# Mutating a minibinder against a Rieske 2Fe-2S domain-containing protein

The target is a Rieske 2Fe-2S domain-containing protein from Alphaproteobacteria.

Target sequence: MMIELCPSAEIAEGEIKRVDVEGLPAVAIARHEGALYVFPDRCPHADESLAEGWLEDGRVICGVHFAEFDLDTGEVHNPPVGCPNLSFFKCEDRDGTVFALLTGDNANV

Starting minibinder sequence: SEAFRELARERAYEVMLEIIENEFGLDFESFVKMSEEELQYYFNELMEKIMARMNEEGYMDSKNEPDKREMHRIVKSVLEGYFDAVKEEKARQ

Predicted starting complex, target first:
């Protein structure tokens, strides 16, 4: 089930925006080279917000422990101990509104 | 400014060496013997500690995102230079 997140125009190039979804964990939306990426706002390493970090060289950088996650693959680089890769939600820009598949068994799609 | 960036880079390098020797009790040859996983661990540990030290010494305000981003670029460049040298030496051995 695709859930409406926010207008696409609210996410500028190089920006990460937190979107709260009622009844679900918050998500972050990033724009890099025109493409949108939706992922859990919580850093895989610790209870930190990825939207409070930044984008650099195609990676999301956590502003607290500086873990770097590749936007193409989710692969973590220079990880803090035990830090898993970042996962992404399938998302679409539907006529200027961002939708994402945040629930169900199809998270890997 | 460029002059500030050069000073910050030089200080970050000095701080890196101080931490390696005085806090970790290691040296360059120690890292040459480490696995890739161990190198990644120390890269991250050094990043966190150097960033904290640079904030303490007034080279950036950690609550100012543009300052933090700039310092992160500087510190990352310093660490990459050091660890690239480690990897080159590993390949020779």
């Amino acid at each position: 089930m695709m859930i409406e997140l926010c207008p696409s125009a609210e996410i500028a190039e190089g920006e990460i925006k937190r979107v709260d979804v009622e009844g679900l964990p918050a998500v972050a939306i990033a724009r890099h080279e025109g493409a949108l990426y939706v992922f859990p706002d919580r850093c895989p390493h610790a209870d930190e917000s990825l939207a409070e970090g930044w984008l650099e060289d195609g990676r999301v950088i956590c502003g607290v422990h500086f873990a770097e996650f590749d936007l193409d693959t989710g692969e973590v680089h220079n990880p803090p101990v035990g830090c898993p890769n970042l996962s992404f939600f399938k998302c679409e820009d539907r006529d200027g509104t961002v939708f994402a598949l945040l629930t169900g068994d199809n998270a890997n799609v | 400014s460029e002059a500030f960036r050069e000073l910050a880079r030089e200080r970050a390098y000095e701080v890196m060496l101080e931490i390696i020797e005085n806090e970790f009790g290691l040296d360059f040859e120690s890292f040459v013997k480490m696995s890739e996983e161990e190198l990644q661990y120390y890269f991250n540990e050094l990043m966190e500690k150097i960033m904290a030290r640079m904030n303490e010494e007034g080279y950036m305000d950690s609550k100012n995102e543009p300052d933090k981003r700039e310092m992160h670029r500087i510190v990352k460049s310093v660490l990459e230079g050091y660890f690239d040298a480690v990897k080159e030496e590993k390949a020779r051995q």

All structures here, and the effects of every mutation, come from computational prediction and have not been measured.

## Design 1: K68W/R73H/K76T

Our model suggests that K68W/R73H/K76T severely hinders recognition of the target. All three positions lie in binder helix 4. In the parent sequence, Lys68 rests against the target's Trp54 and Phe66 and hydrogen bonds to its Gly63 backbone, while Arg73 and Lys76 form salt bridges with target Glu56 and Glu68, respectively. The variant cannot be placed reliably on the target. Removing so much positive charge opposite an acidic patch is a plausible cause, though the mutations cannot be judged separately. We keep the parent sequence.

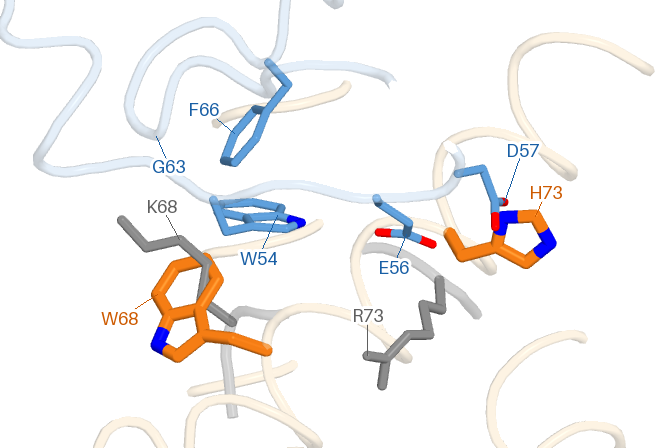
K68W and R73H near target Trp54, Glu56, Gly63 and Phe66, with old side chains in gray, new ones in orange and target residues in blue. Here and below, any dashes link polar atoms that lie close in one sampled model; the text follows the consensus of the predictions, so the two can differ.

## Design 2: N44L/M51N/R73I

Once the N44L/M51N/R73I variant is adopted, the binder is predicted to bind the target much more loosely. In binder helix 3, Asn44 normally hydrogen bonds to the backbone of target His65 and Asn78, and Met51 leans on target Phe66. The mutations put a greasy side chain by those backbone groups and a polar one by the aromatic ring, and Ile73 cannot pair with target Glu56. Any of these could explain why no dependable complex emerges, and none is retained.

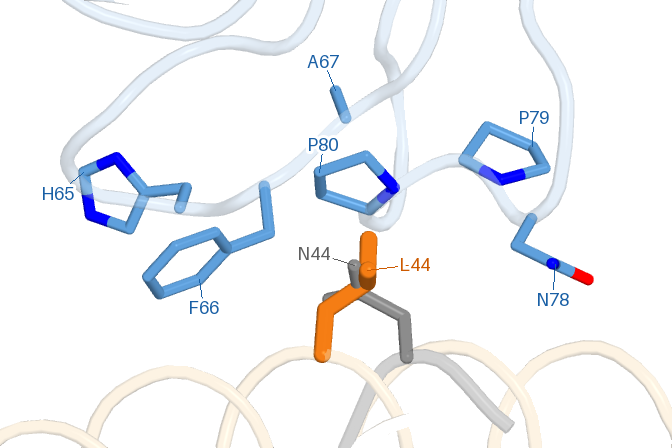
N44L beside target His65, Asn78, Pro79 and Pro80.

## Design 3: E65D

With E65D, the binder is expected to bind about as tightly. Glu65 sits in a binder loop and only grazes target Gly53 and Trp54. Aspartate keeps the charge but is a methylene shorter and makes no persistent contact, so that glancing touch probably contributes little. The parent sequence stands.

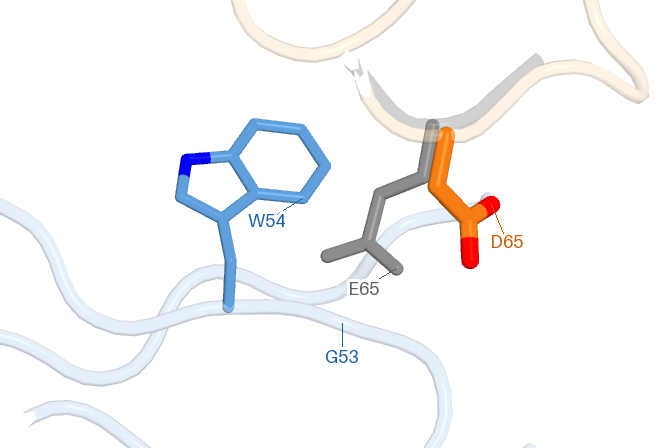
E65D near target Gly53 and Trp54.

## Design 4: N44H

Our model suggests that N44H has essentially no effect on recognition of the target. The binder's His44 gives up the asparagine's backbone hydrogen bonds and its contact with target Asn78, but lies against target His65, Pro79 and Pro80. Those hydrogen bonds therefore appear dispensable, at least when an imidazole ring can sit against the prolines. With nothing gained, Asn44 stays.

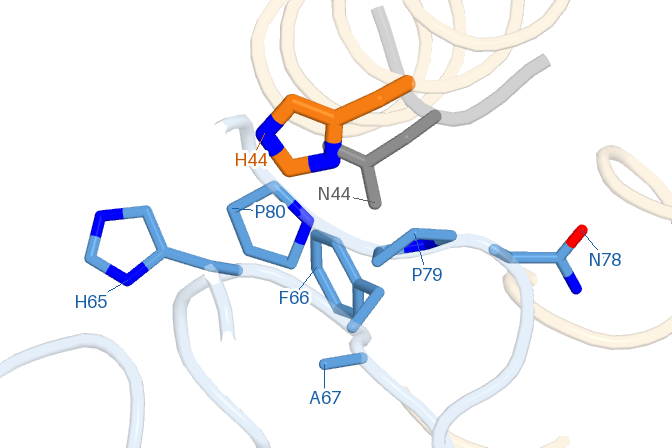
N44H next to target His65, Asn78, Pro79 and Pro80.

## Design 5: F43Y/M51L/K68R

Once F43Y/M51L/K68R is introduced, predicted binding becomes much looser. Each mutation looks conservative, yet the model no longer settles on a bound arrangement. Tyrosine adds a hydroxyl to the binder ring that meets target Asn78, leucine puts a branched side chain where flexible Met51 meets target Phe66, and arginine brings a broader head group to the spot by target Trp54 and Gly63. Shape may matter as much as chemical class here, but the contacts do not single out a cause. The variant is set aside.

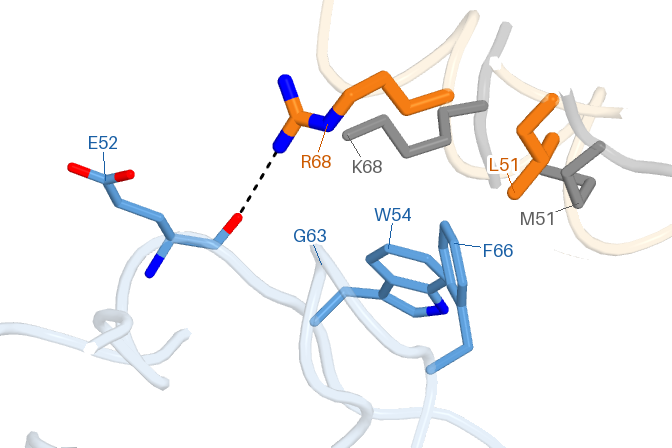
K68R and M51L near target Trp54, Gly63 and Phe66.

## Design 6: F43H/N44T/H72L

With F43H/N44T/H72L, the binder is expected to bind less tightly. In the parent sequence, Phe43 and Asn44 engage the target loop around Asn78, and His72 in helix 4 lies on a hydrophobic patch of target Trp54, Ile61 and Phe66. The variant makes position 43 more polar, branches position 44 and removes the ring at 72. Its placement is uncertain, so poorer packing at either site is only an inference. We leave the parent sequence alone.

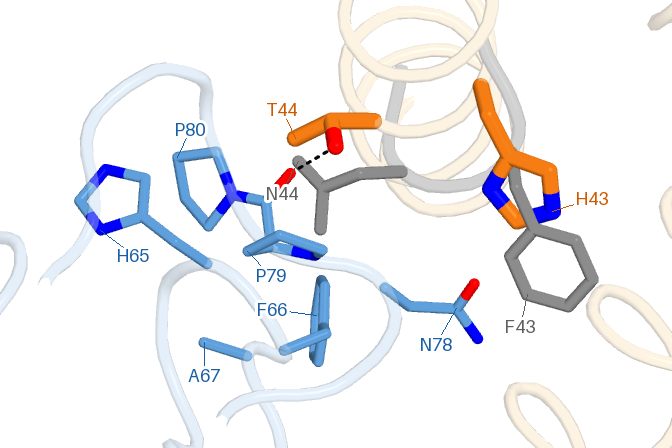
N44T and F43H by target His65, Asn78, Pro79 and Pro80.

## Design 7: D84N

Our model suggests that D84N leaves recognition of the target about the same. The position lies further along binder helix 4, where neither aspartate nor asparagine makes lasting contact with the target. A charge this far from the interface seems to matter little, and the mutation is not kept.

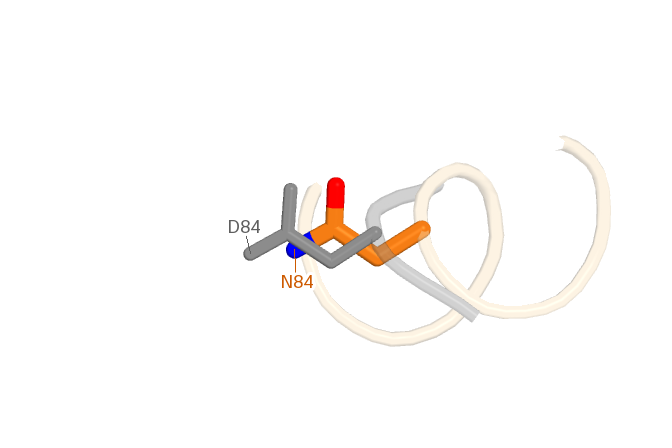
D84N, with no target residue close enough to be drawn.

## Design 8: K68G

Once the K68G variant is adopted, the binder is computed to hold the target more loosely, and its bound position becomes uncertain. This mutation tests the binder's Lys68 on its own. Lysine offers an aliphatic stem to target Trp54 and Phe66 and a hydrogen bond to the Gly63 backbone. Glycine has no side chain to do this with and may also destabilize helix 4, so the cost could reflect both effects. Lys68 remains.

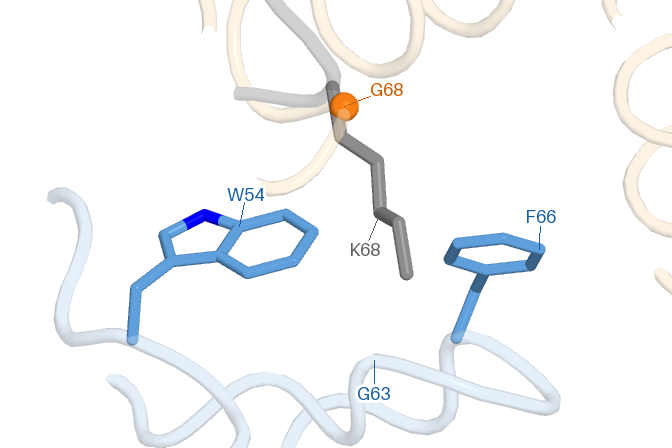
K68G opposite target Trp54, Gly63 and Phe66.

## Design 9: K68E/R69Y/H72Y

With K68E/R69Y/H72Y, the binder is expected to bind far less tightly. All three original binder residues touch target Trp54, and Arg69 also forms a salt bridge with target Glu56. Glu68 in the binder reverses the lysine's charge and cannot donate a side-chain hydrogen bond, while Tyr69 cannot form the salt bridge. No reliable complex is found, and with these other mutations present we learn little about tyrosine at 72. The parent sequence is unchanged.

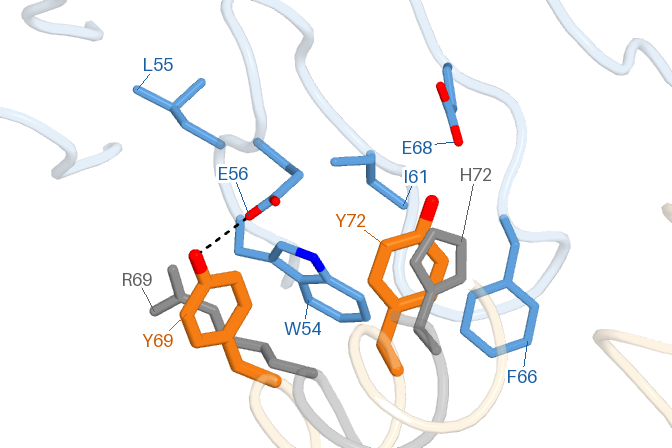
H72Y and R69Y near target Trp54, Glu56, Ile61, Phe66 and Glu68.

## Design 10: K76D

Our model suggests that K76D strongly hinders recognition of the target. The binder's Lys76 has mixed surroundings, forming a salt bridge with target Glu68 while sitting near the like charge of target Arg59. Aspartate could in principle suit the arginine, yet the variant has no well-defined binding mode. The glutamate is probably the more important neighbor, and a short acidic side chain turns attraction to it into repulsion. We keep Lys76.

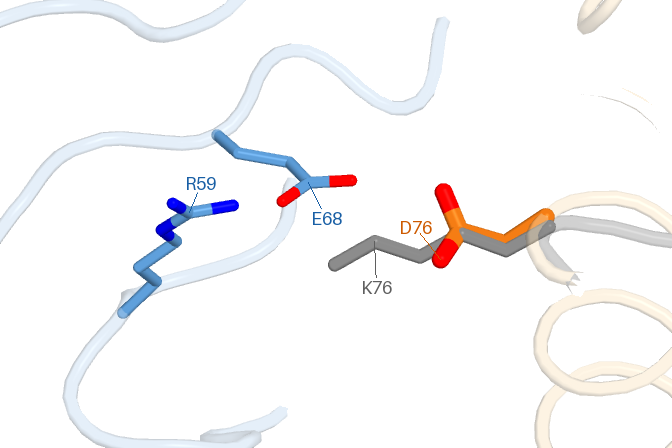
K76D near target Arg59 and Glu68.

## Design 11: H72W

Once the H72W variant is adopted, the binder is predicted to bind the target more tightly. The binder's Trp72 preserves the histidine's contacts with target Trp54, Ile61 and Phe66 and extends to target Glu56 and Glu68. The larger indole likely covers more of this hydrophobic patch, with its edges reaching the flanking glutamates. Binder Lys68 loses its contact with target Phe66, apparently an affordable trade, and still engages target Trp54 and Gly63. This design becomes the parent sequence.

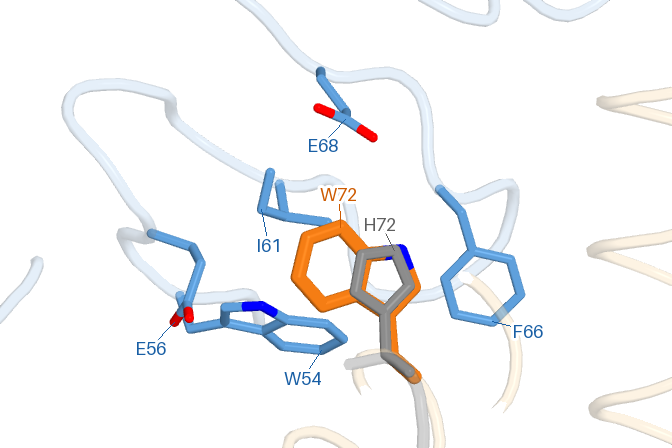
H72W among target Trp54, Glu56, Ile61, Phe66 and Glu68.

## Design 12: R69M

With R69M, the binder is expected to bind less tightly. In the new parent sequence, Arg69 lies along target Trp54, hydrogen bonds to the backbone of target Leu55 and forms a salt bridge with target Glu56. Methionine keeps the Trp54 contact but loses both polar interactions. That makes for a clean comparison, suggesting that the guanidinium group supplies something a long nonpolar chain cannot. Arg69 is retained.

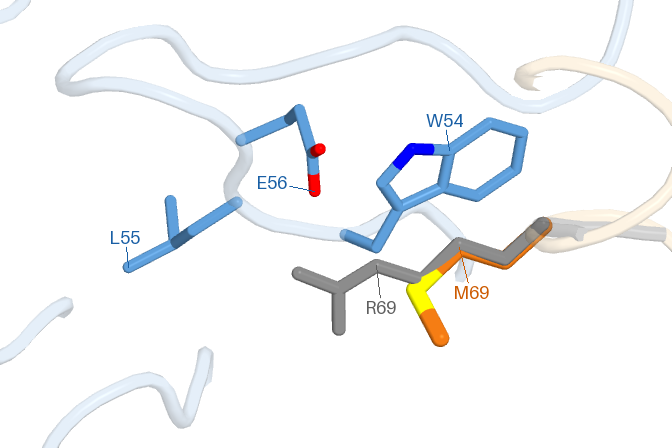
R69M alongside target Trp54, Leu55 and Glu56.

## Design 13: N44H/S62P/G81A

Our model suggests that N44H/S62P/G81A does not appreciably affect recognition of the target. As before, the binder's His44 sits against target His65, Pro79 and Pro80 without the asparagine's backbone hydrogen bonds. Binder positions 62, in a loop, and 81, in helix 4, stay clear of the target before and after mutation. Proline may stiffen a loop and alanine generally favors a helix, but no net benefit shows, so we continue with the H72W parent sequence.

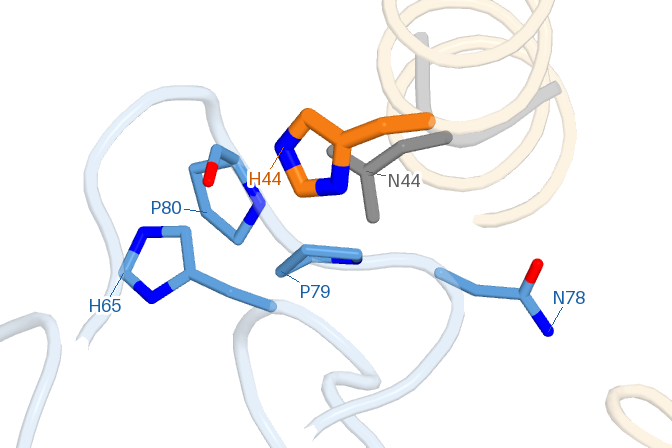
N44H by target His65, Asn78, Pro79 and Pro80.

## Design 14: M51N/K68Y/W72L

Once M51N/K68Y/W72L is in place, the modelled binding is far looser and the binder has no dependable position. The mutations all fall around the target's Trp54 and Phe66. Binder Asn51 is shorter and more polar than the methionine that met Phe66, Tyr68 puts a rigid ring where lysine reached the Gly63 backbone, and Leu72 offers much less surface than the indole. Together they probably disrupt the hydrophobic center of the interface, though their shares are unknown. None is carried forward.

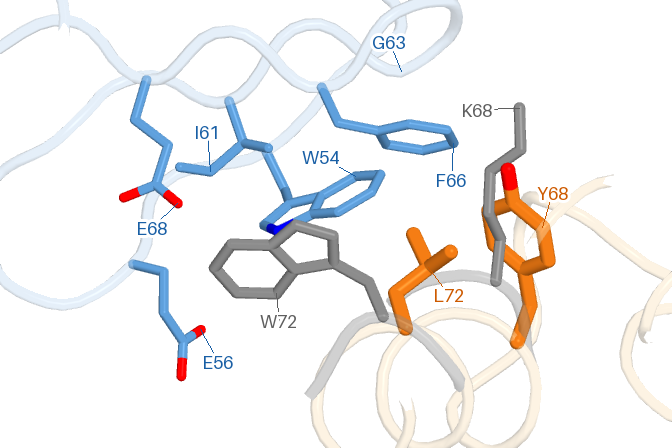
W72L and K68Y near target Trp54, Ile61, Gly63 and Phe66, with the variant laid onto the earlier design's pose.

## Design 15: D27N/Q40T/E48V

With D27N/Q40T/E48V, the binder is expected to bind more tightly. In binder helix 3, Gln40 had no stable target contact, whereas Thr40 meets target Pro79. Glu48 touched target His65, and Val48 keeps that contact while adding target Phe66. Replacing a carboxylate with a compact nonpolar group should suit this aromatic surface. Position 27, in a binder loop, stays out of contact. The added packing is a reasonable explanation, but no single mutation can be credited, and all three enter the parent sequence.

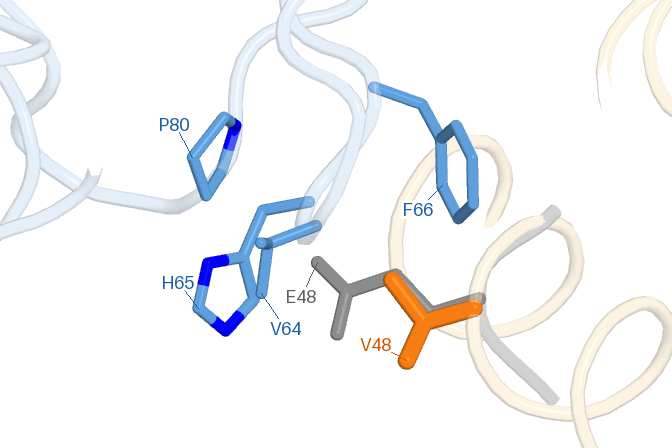
E48V near target Val64, His65, Phe66 and Pro80.

## Design 16: F43E/V48L/R69Y

Our model suggests that F43E/V48L/R69Y greatly impairs recognition of the target. Binder Glu43 puts a charge where a phenyl ring met target Asn78, and Leu48 adds bulk where valine fits against target His65 and Phe66. Tyr69 lacks the arginine's charge, which R69M suggests is useful opposite target Glu56. The complex is too uncertain to show which mutation does the most harm, and the parent sequence stays.

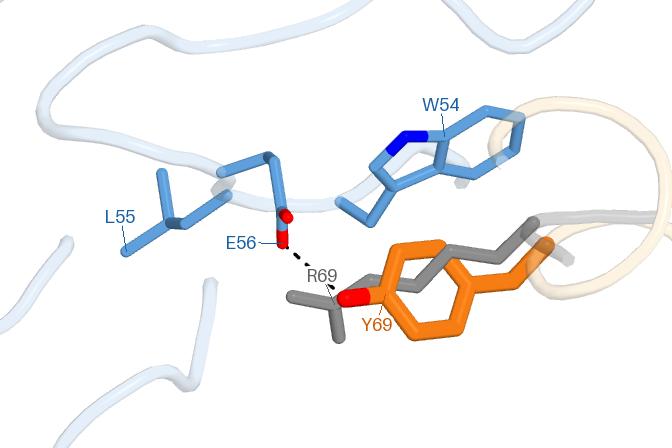
R69Y beside target Trp54, Leu55 and Glu56.

## What the target wants from a binder

The best design is design 15, which differs from the start by D27N/Q40T/E48V/H72W. Its predicted binding is far better than that of the starting sequence, and its interface is modelled with confidence.

Final sequence: SEAFRELARERAYEVMLEIIENEFGLNFESFVKMSEEELTYYFNELMVKIMARMNEEGYMDSKNEPDKREMWRIVKSVLEGYFDAVKEEKARQ

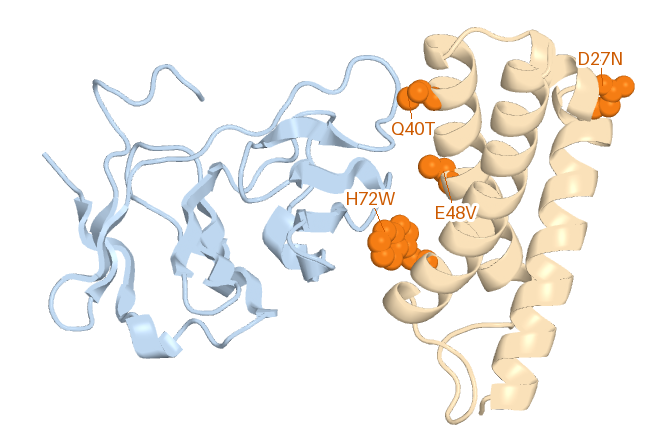
The whole final complex, with the target in pale blue, the binder in pale orange and the side chains that differ from the start as orange spheres.

The predictions favor a hydrophobic center bordered by basic residues, with binder helix 4 supplying the best-tested contacts. Position 72 does best with tryptophan, whose broad ring covers target Trp54, Ile61 and Phe66. Lysine suits position 68, where it reaches past target Trp54 to the Gly63 backbone. Arg69 and Lys76 are favored opposite target Glu56 and Glu68, respectively. Binder Arg73 also pairs with target Glu56, although it was never mutated alone.

Along binder helix 3, the favored design presents nonpolar Met47, Val48 and Met51 to target Phe66. Binder Thr40, Tyr41 and Phe43 meet target Pro79, Val81 and Asn78, respectively, and position 44 accepts either asparagine or histidine. Apart from that last choice, the evidence on this helix comes from combined mutations or from modelled contacts alone.

The predictions argue against an acid at binder position 76, a neutral side chain in place of Arg69, and stripping away the side chain of Lys68. They also discourage changing several central contacts at once, even conservatively. The mutations tried at peripheral binder positions 62, 65, 81 and 84 offer no predicted gain.